CutA is a divalent-cation tolerance protein, taken here from Roseobacteraceae. The site considered on it combines two helical segments with neighbouring loops, and the binder is a helical miniprotein of 92 residues.

Target sequence: MTSLPIIDIWVNCPTVESADTISAALIAQRFVACANRYPAIQSSYRWQGTLEHEEEHPLLLKTRAALAQQAEDAIRALHPYDVPPIIRLNIDGANQDYIDWVYSVTREG

Starting binder sequence: SYPEYYEIIYRQLAYFEAMVAQAGKMTLEELEDLLLALELFIKALEARIERYEKKVTPGEVDYIELIEAAKEVVKTLKEFAKIVKKAIKKLQ

Structure prediction before any mutation:
């Protein structure tokens, strides 16, 4: 176990604007170190008995593990969906100088 | 569900209240970041209130209570933004 664990948080957003809002707010709060907004994707899923096809904008956020719940709460408050798909992804490892940077730009949990 | 969302918005309100209480000790950069975060949360919550108001079916009391709680949170966050703006002016 490292003494400085970091995680990814993956969230699909309905618009570029919602992804950019979440990114700006969480960076300003220092809940995340960085945000990567991916190009638009086509999502397919069954919702309430109907097969849905939607364009979504994936957002990958990186932070120290101790902030995971605070970051998720902030994302949920900002996200337009009632049930947003917010998924935490463990990071098995990264170069130490990158991990140090993540901790230098985020608040203590 | 609505009970979970109530908890989330009140937890965000508590976060901002704690940050605003420390505004006198913040740098200009920290205050500008706090104000940006406040303004983005207000905008997002106002947009959600509007969406819920359009979806209210007659007799759906749970939505009405959530909408009213969210409006009170928006009002409080706007007061926090005024406090932060005053703190910024003192440093400029």

On the target, one helical segment presents Thr21, Ala24, Ala25, Ala28 and Gln29, and the other Asp73, Ala74, Arg76, Ala77 and Leu78. Loops contribute Phe31, Arg107 and the stretch from His79 to Asp82. Every structure and outcome described here is a computational prediction, untested by experiment. Each design makes one or more substitutions in the running best, initially the starting binder, and is compared with it.

## Design 1: Y15L/L40H/Y52K

In the starting binder, Tyr15 rests against target Gln29 and Phe31, Leu40 covers target Thr21, Ala24 and Ala25, and Tyr52 hydrogen-bonds to target Asp82. Replacing all three is predicted to impair binding severely. Leu15 only grazes Phe31 and His40 loses Ala25, although Lys52 forms a salt bridge with Asp82. Poorer nonpolar packing may outweigh the new charge pair, but the three effects cannot be separated.

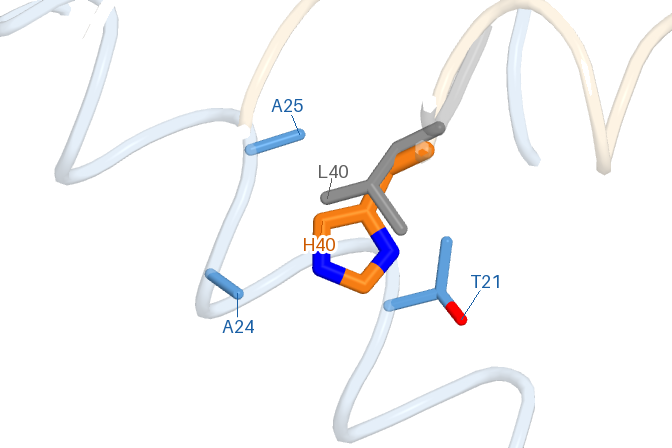
L40H beside target Thr21, Ala24 and Ala25, with the old side chain in gray, the new one in orange and target residues in blue. Dashes in these pictures mark polar contacts in a single prediction; the description keeps to bonds found in a majority of the models.

## Design 2: Y15K/A37N

Binder Tyr15 and Ala37 both touch target Gln29, and the tyrosine also meets Phe31. Predicted binding is far poorer with this pair of substitutions. The binder cannot be placed reliably, so its new contacts are unknown. Two strongly polar side chains may be a poor exchange for a ring and a methyl group.

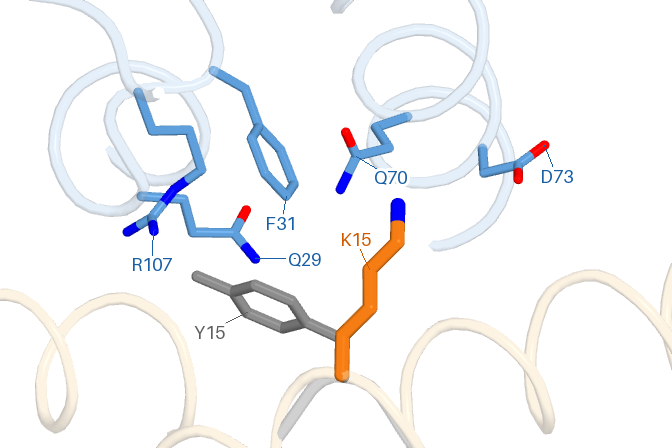
Y15K, with the variant laid onto the earlier pose, near target Gln29, Phe31 and Arg107.

## Design 3: Y15L/A37Y/Y52K

This design alters binder Tyr15 and Ala37, which share target Gln29, and Tyr52, the partner of target Asp82. The combination is predicted to impair binding greatly. Tyr37 reaches target Ala25, Gln29 and Phe31, Leu15 retains Phe31, and Lys52 pairs with Asp82, while binder Ile8, Leu40 and Phe41 each lose some of their original packing. The bulky tyrosine may shift the helices, though Y15L and Y52K, shared with Design 1, could equally be responsible.

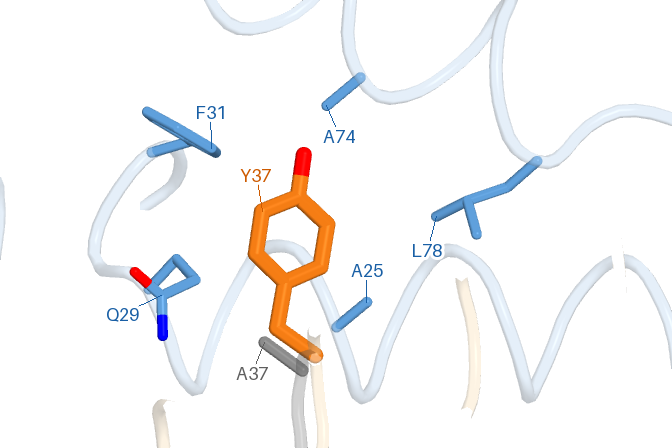
A37Y among target Ala25, Gln29 and Phe31.

## Design 4: A37V

Binder Ala37, which lies against target Gln29, now changes alone. Predicted binding is essentially unchanged, and the substitution is not retained. Valine adds contacts with target Ala25 and Ala28, while binder Phe41 loses Gln29. The position appears to accommodate a small branched side chain without profiting from it.

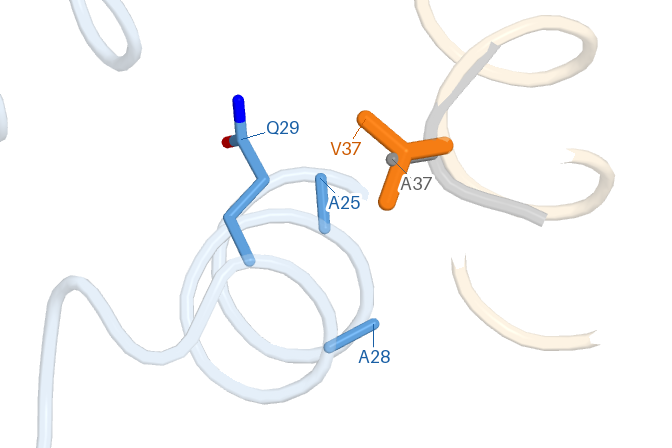
A37V next to target Ala25, Ala28 and Gln29.

## Design 5: L40M

Methionine replaces binder Leu40, which spans target Thr21, Ala24 and Ala25. The exchange is predicted to impair binding. Met40 keeps Thr21 and Ala25 but misses Ala24, suggesting that the forked end of leucine covers these small residues better than a flexible, unbranched chain.

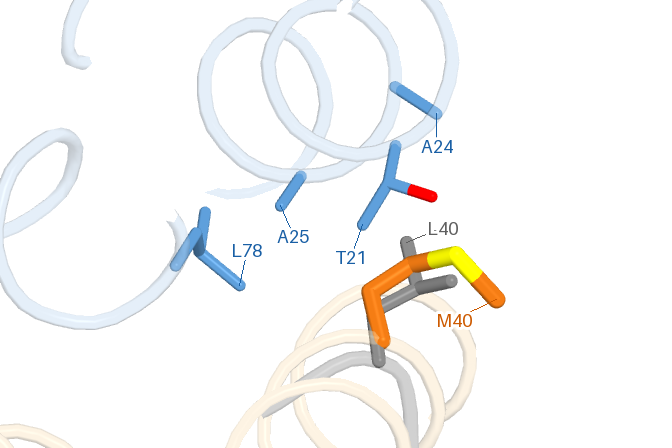
L40M facing target Thr21, Ala24 and Ala25.

## Design 6: R51V

Binder Arg51 lies along target Pro80 and hydrogen-bonds to its backbone. With valine in its place, modelled binding is impaired. Val51 makes no persistent contact with the target, probably because it is too short to reach the loop and has no side-chain donor for a backbone carbonyl.

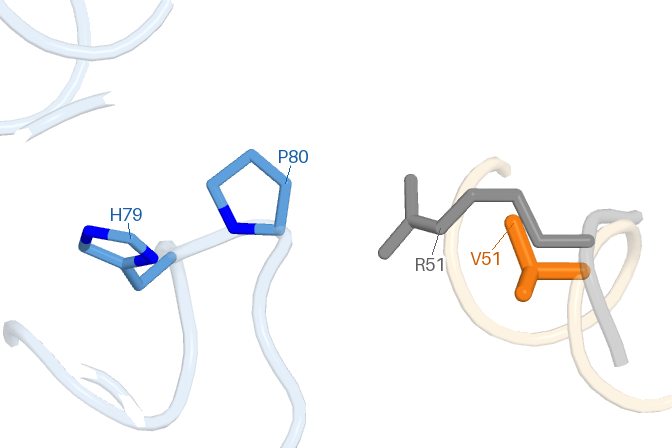
R51V near target His79 and Pro80.

## Design 7: E4K/L40V/F41Y

Binder Glu4 forms a salt bridge with target Arg76, Leu40 covers the patch around target Ala24, and Phe41 contacts target Gln29, Ala74, Ala77 and Leu78. Together the substitutions are predicted to impair binding. Lys4 brings a positive charge close to Arg76, Val40 makes only glancing contacts, and Tyr41 keeps just Ala77 and Leu78. Charge repulsion and thinner packing are both plausible causes.

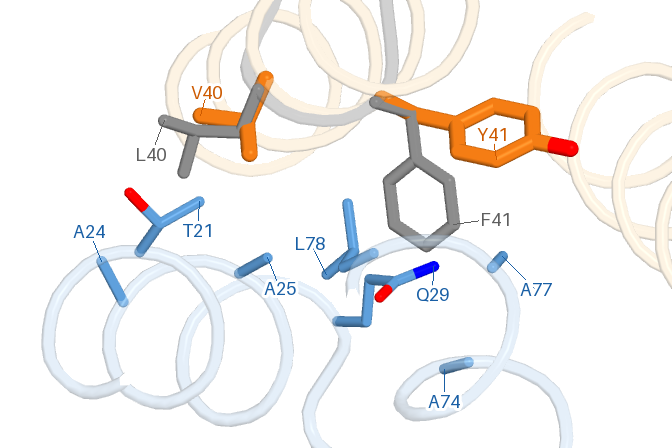
F41Y and L40V opposite target Thr21, Ala25, Ala77 and Leu78.

## Design 8: S1R/I8T/F41I

Binder Ser1 has no lasting target contact, Ile8 touches target Arg76 and Ala77, and Phe41 bridges the two helical segments. These substitutions leave predicted binding about level, so the starting binder remains the running best. Arg1 stays unengaged, Thr8 keeps the isoleucine's partners and adds target Asp73, and Ile41 contacts target Ala77 and Leu78. Smaller side chains seem acceptable at positions 8 and 41, although opposing effects could be cancelling.

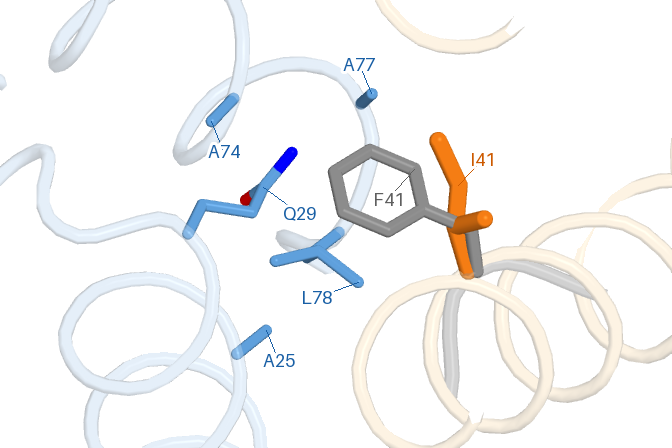
F41I with target Gln29, Ala74, Ala77 and Leu78.

## Design 9: Y5I

Binder Tyr5 sits at the margin of the interface, brushing target Arg76 and Ala77. Isoleucine here is predicted to improve binding, and this design becomes the running best. Ile5 only skims Arg76, so its own contacts do not explain the gain. Elsewhere, binder Ile8 gains target Asp73, binder Lys55 pairs with target Asp82, and binder Arg48 trades a backbone hydrogen bond to target Tyr81 for one to Arg76. Removing the ring may let the neighbouring residues settle more favourably.

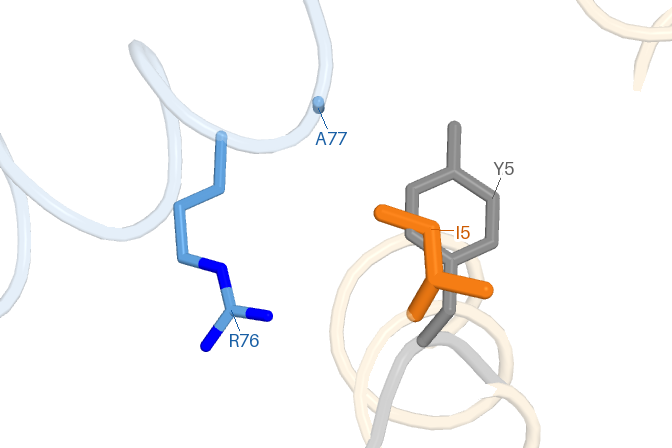
Y5I beside target Arg76 and Ala77.

## Design 10: F41Y

A hydroxyl is added to binder Phe41, which still touches target Gln29, Ala74, Ala77 and Leu78. No appreciable change in binding is predicted, and phenylalanine stays. Tyr41 keeps only Ala77 and Leu78, which suggests that the contacts with Gln29 and Ala74 are dispensable. It also points to E4K or L40V as the likelier liability in Design 7.

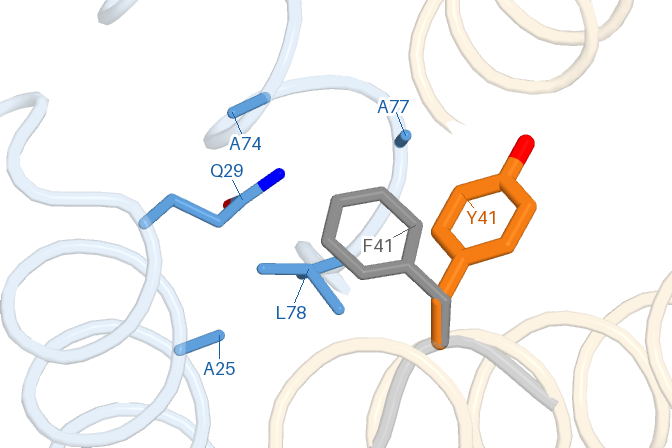
F41Y amid target Gln29, Ala74, Ala77 and Leu78.

## Design 11: I8V

Binder Ile8, now against target Asp73, Arg76 and Ala77, is shortened by one carbon. Modelled binding holds steady, and the running best is unchanged. Valine reaches the same residues, so the extra carbon apparently contributes little.

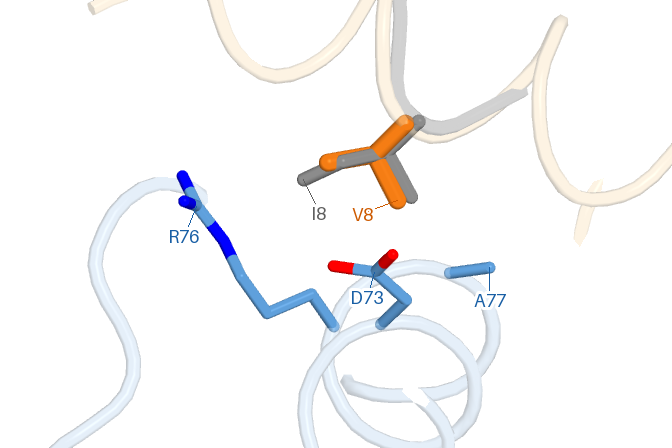
I8V against target Asp73, Arg76 and Ala77.

## Design 12: Q12R

In the running best, binder Gln12 contacts target Ala74. Arginine is predicted to impair binding. It hydrogen-bonds to target Gln29 and touches Asp73, Ala74 and Ala77, but binder Phe41 loses target Gln29, Ala74 and Leu78. The longer, charged side chain seems to gain its contacts at a neighbour's expense. The loss of Leu78 may matter most, since the tolerated variants at position 41 preserve it.

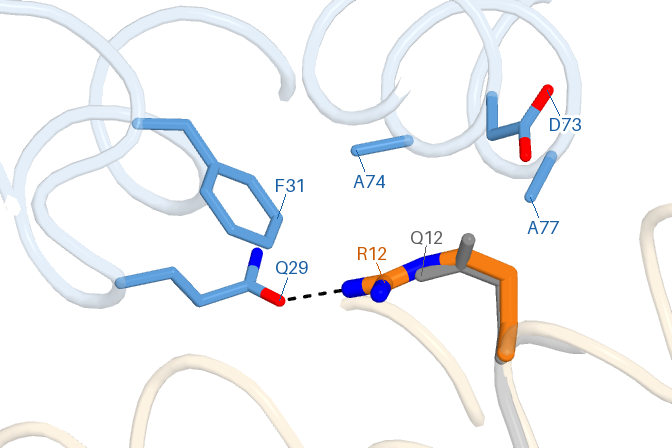
Q12R among target Gln29, Asp73, Ala74 and Ala77.

## Design 13: Y6K/F41L

Binder Tyr6 makes no stable contact with the target, whereas Phe41 extends from target Gln29 to Leu78. The two substitutions are predicted to improve binding, and both are carried forward. Lys6 likewise stays off the target, and Leu41 sits on target Ala77 and Leu78. Leucine may fit this nonpolar patch more comfortably, but isoleucine and tyrosine touch the same residues, and an indirect effect of Lys6 cannot be excluded.

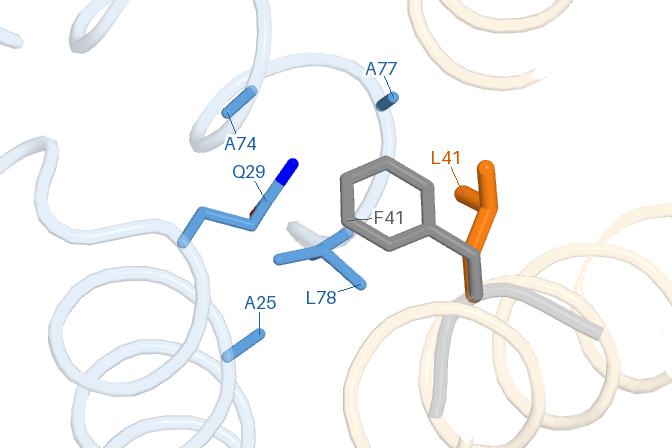
F41L facing target Gln29, Ala74, Ala77 and Leu78.

## Design 14: E4A/Y15I/M19D

Binder Glu4 pairs with target Arg76. Binder Tyr15 touches target Gln29 and Phe31 and hydrogen-bonds to Arg107, which binder Met19 only just reaches. Predicted binding improves, making this the new running best. Asp19 forms a salt bridge with Arg107, and Ile15 retains Phe31. Ala4 largely releases Arg76, which now hydrogen-bonds to binder Tyr2 and the backbone of Pro3. The new charge pair and the altered contacts at the N terminus could both help, though no substitution is tested alone.

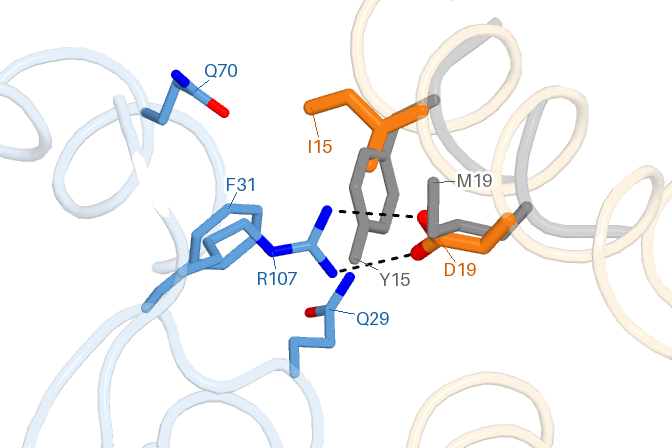
Y15I and M19D near target Gln29, Phe31 and Arg107.

## Design 15: D19Y/A44F

Aromatic residues replace binder Asp19, the partner of target Arg107, and Ala44, which rests on target Leu78. A large impairment of binding is predicted. No dependable arrangement of the complex emerges, so any explanation is tentative. Tyrosine removes the charge that complements Arg107, and phenylalanine may not fit where a methyl group already meets the target.

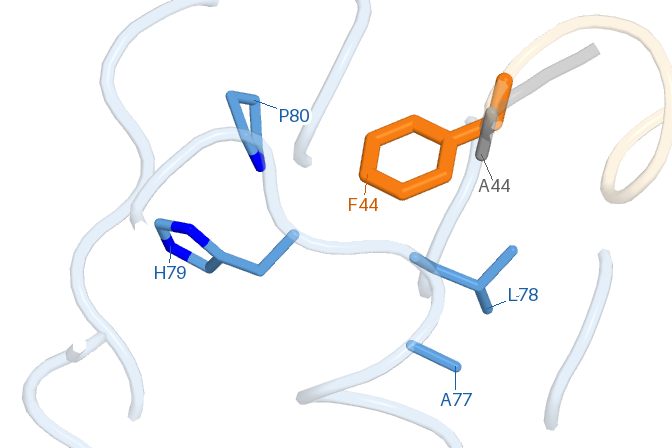
A44F, with the variant superimposed on the earlier pose, beside target Ala77, Leu78, His79 and Pro80.

## Design 16: I8W

Tryptophan takes the place of binder Ile8, which adjoins target Asp73, Arg76 and Ala77. This substitution is predicted to impair binding. Trp8 touches only Arg76, and binder Tyr2 and Pro3 lose their hydrogen bonds to that arginine. The large ring probably disturbs the arrangement of the N terminus around it.

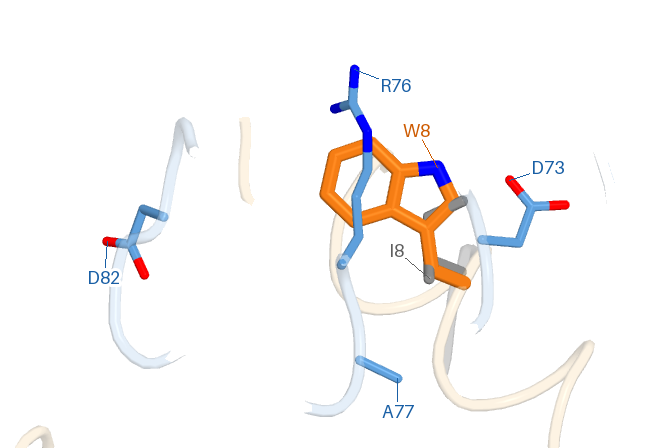
I8W with target Asp73, Arg76, Ala77 and Asp82.

## Design 17: I8H

The same binder isoleucine, against target Asp73, Arg76 and Ala77, becomes histidine. Binding is again predicted to be impaired. His8 hydrogen-bonds to Asp73 and Arg76, yet it gives up Ala77, and binder Tyr2 and Pro3 again disengage from Arg76. Given the tolerance of valine, and of threonine in combination, compact shape seems to matter more here than added hydrogen bonds.

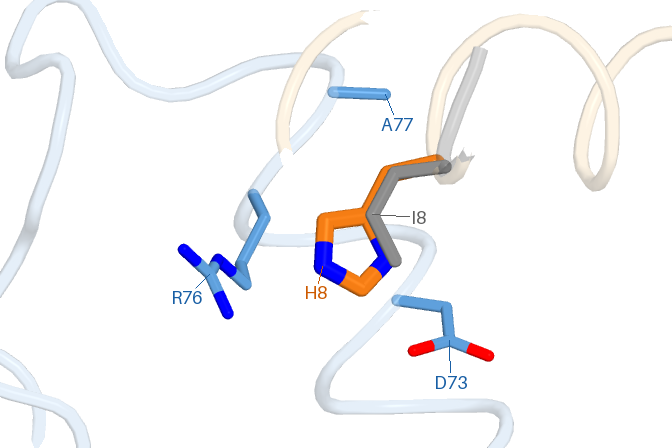
I8H next to target Asp73, Arg76 and Ala77.

## The final design and what the site favours

The best design overall is Design 14, which carries E4A/Y5I/Y6K/Y15I/M19D/F41L. It is predicted to bind far better than the starting binder, with a confidently modelled interface.

Final binder sequence: SYPAIKEIIYRQLAIFEADVAQAGKMTLEELEDLLLALELLIKALEARIERYEKKVTPGEVDYIELIEAAKEVVKTLKEFAKIVKKAIKKLQ

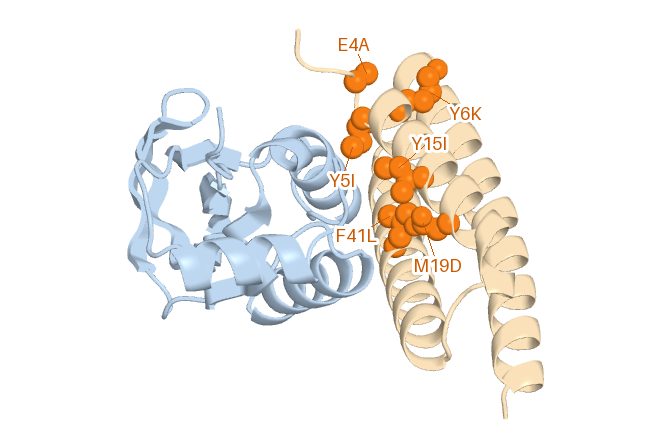
The final complex, with the target in pale blue, the binder in pale orange and the side chains that differ from the start as orange spheres.

The predictions favour a centre of modestly sized nonpolar side chains: binder Leu40 over target Thr21, Ala24 and Ala25, Leu41 on target Ala77 and Leu78, and small residues at binder positions 37 and 44. On the binder's first helix, they favour isoleucine or valine at position 8, isoleucine over tyrosine at 5, and glutamine over arginine at 12. Isoleucine serves at 15 against target Phe31, although the evidence for positions 15, 19, 44 and 52 comes only from combined substitutions.

Around this centre, the favoured design complements the target's polar groups. Binder Arg11, Asp19, Lys43 and Arg48 pair with target Asp73, Arg107, Glu17 and Asp82, respectively. Binder Arg48 and Arg51 reach the target backbone, Tyr52 hydrogen-bonds to Asp82, and the binder's N terminus engages target Arg76. The predictions argue against rings at binder position 8, methionine at 40 and a short nonpolar residue at 51. Less certainly, they discourage aromatic bulk at 37 or 44, histidine or valine at 40, and lysine at 4, 15 or 52. Added contacts tend not to improve predicted binding when they displace those of a neighbour.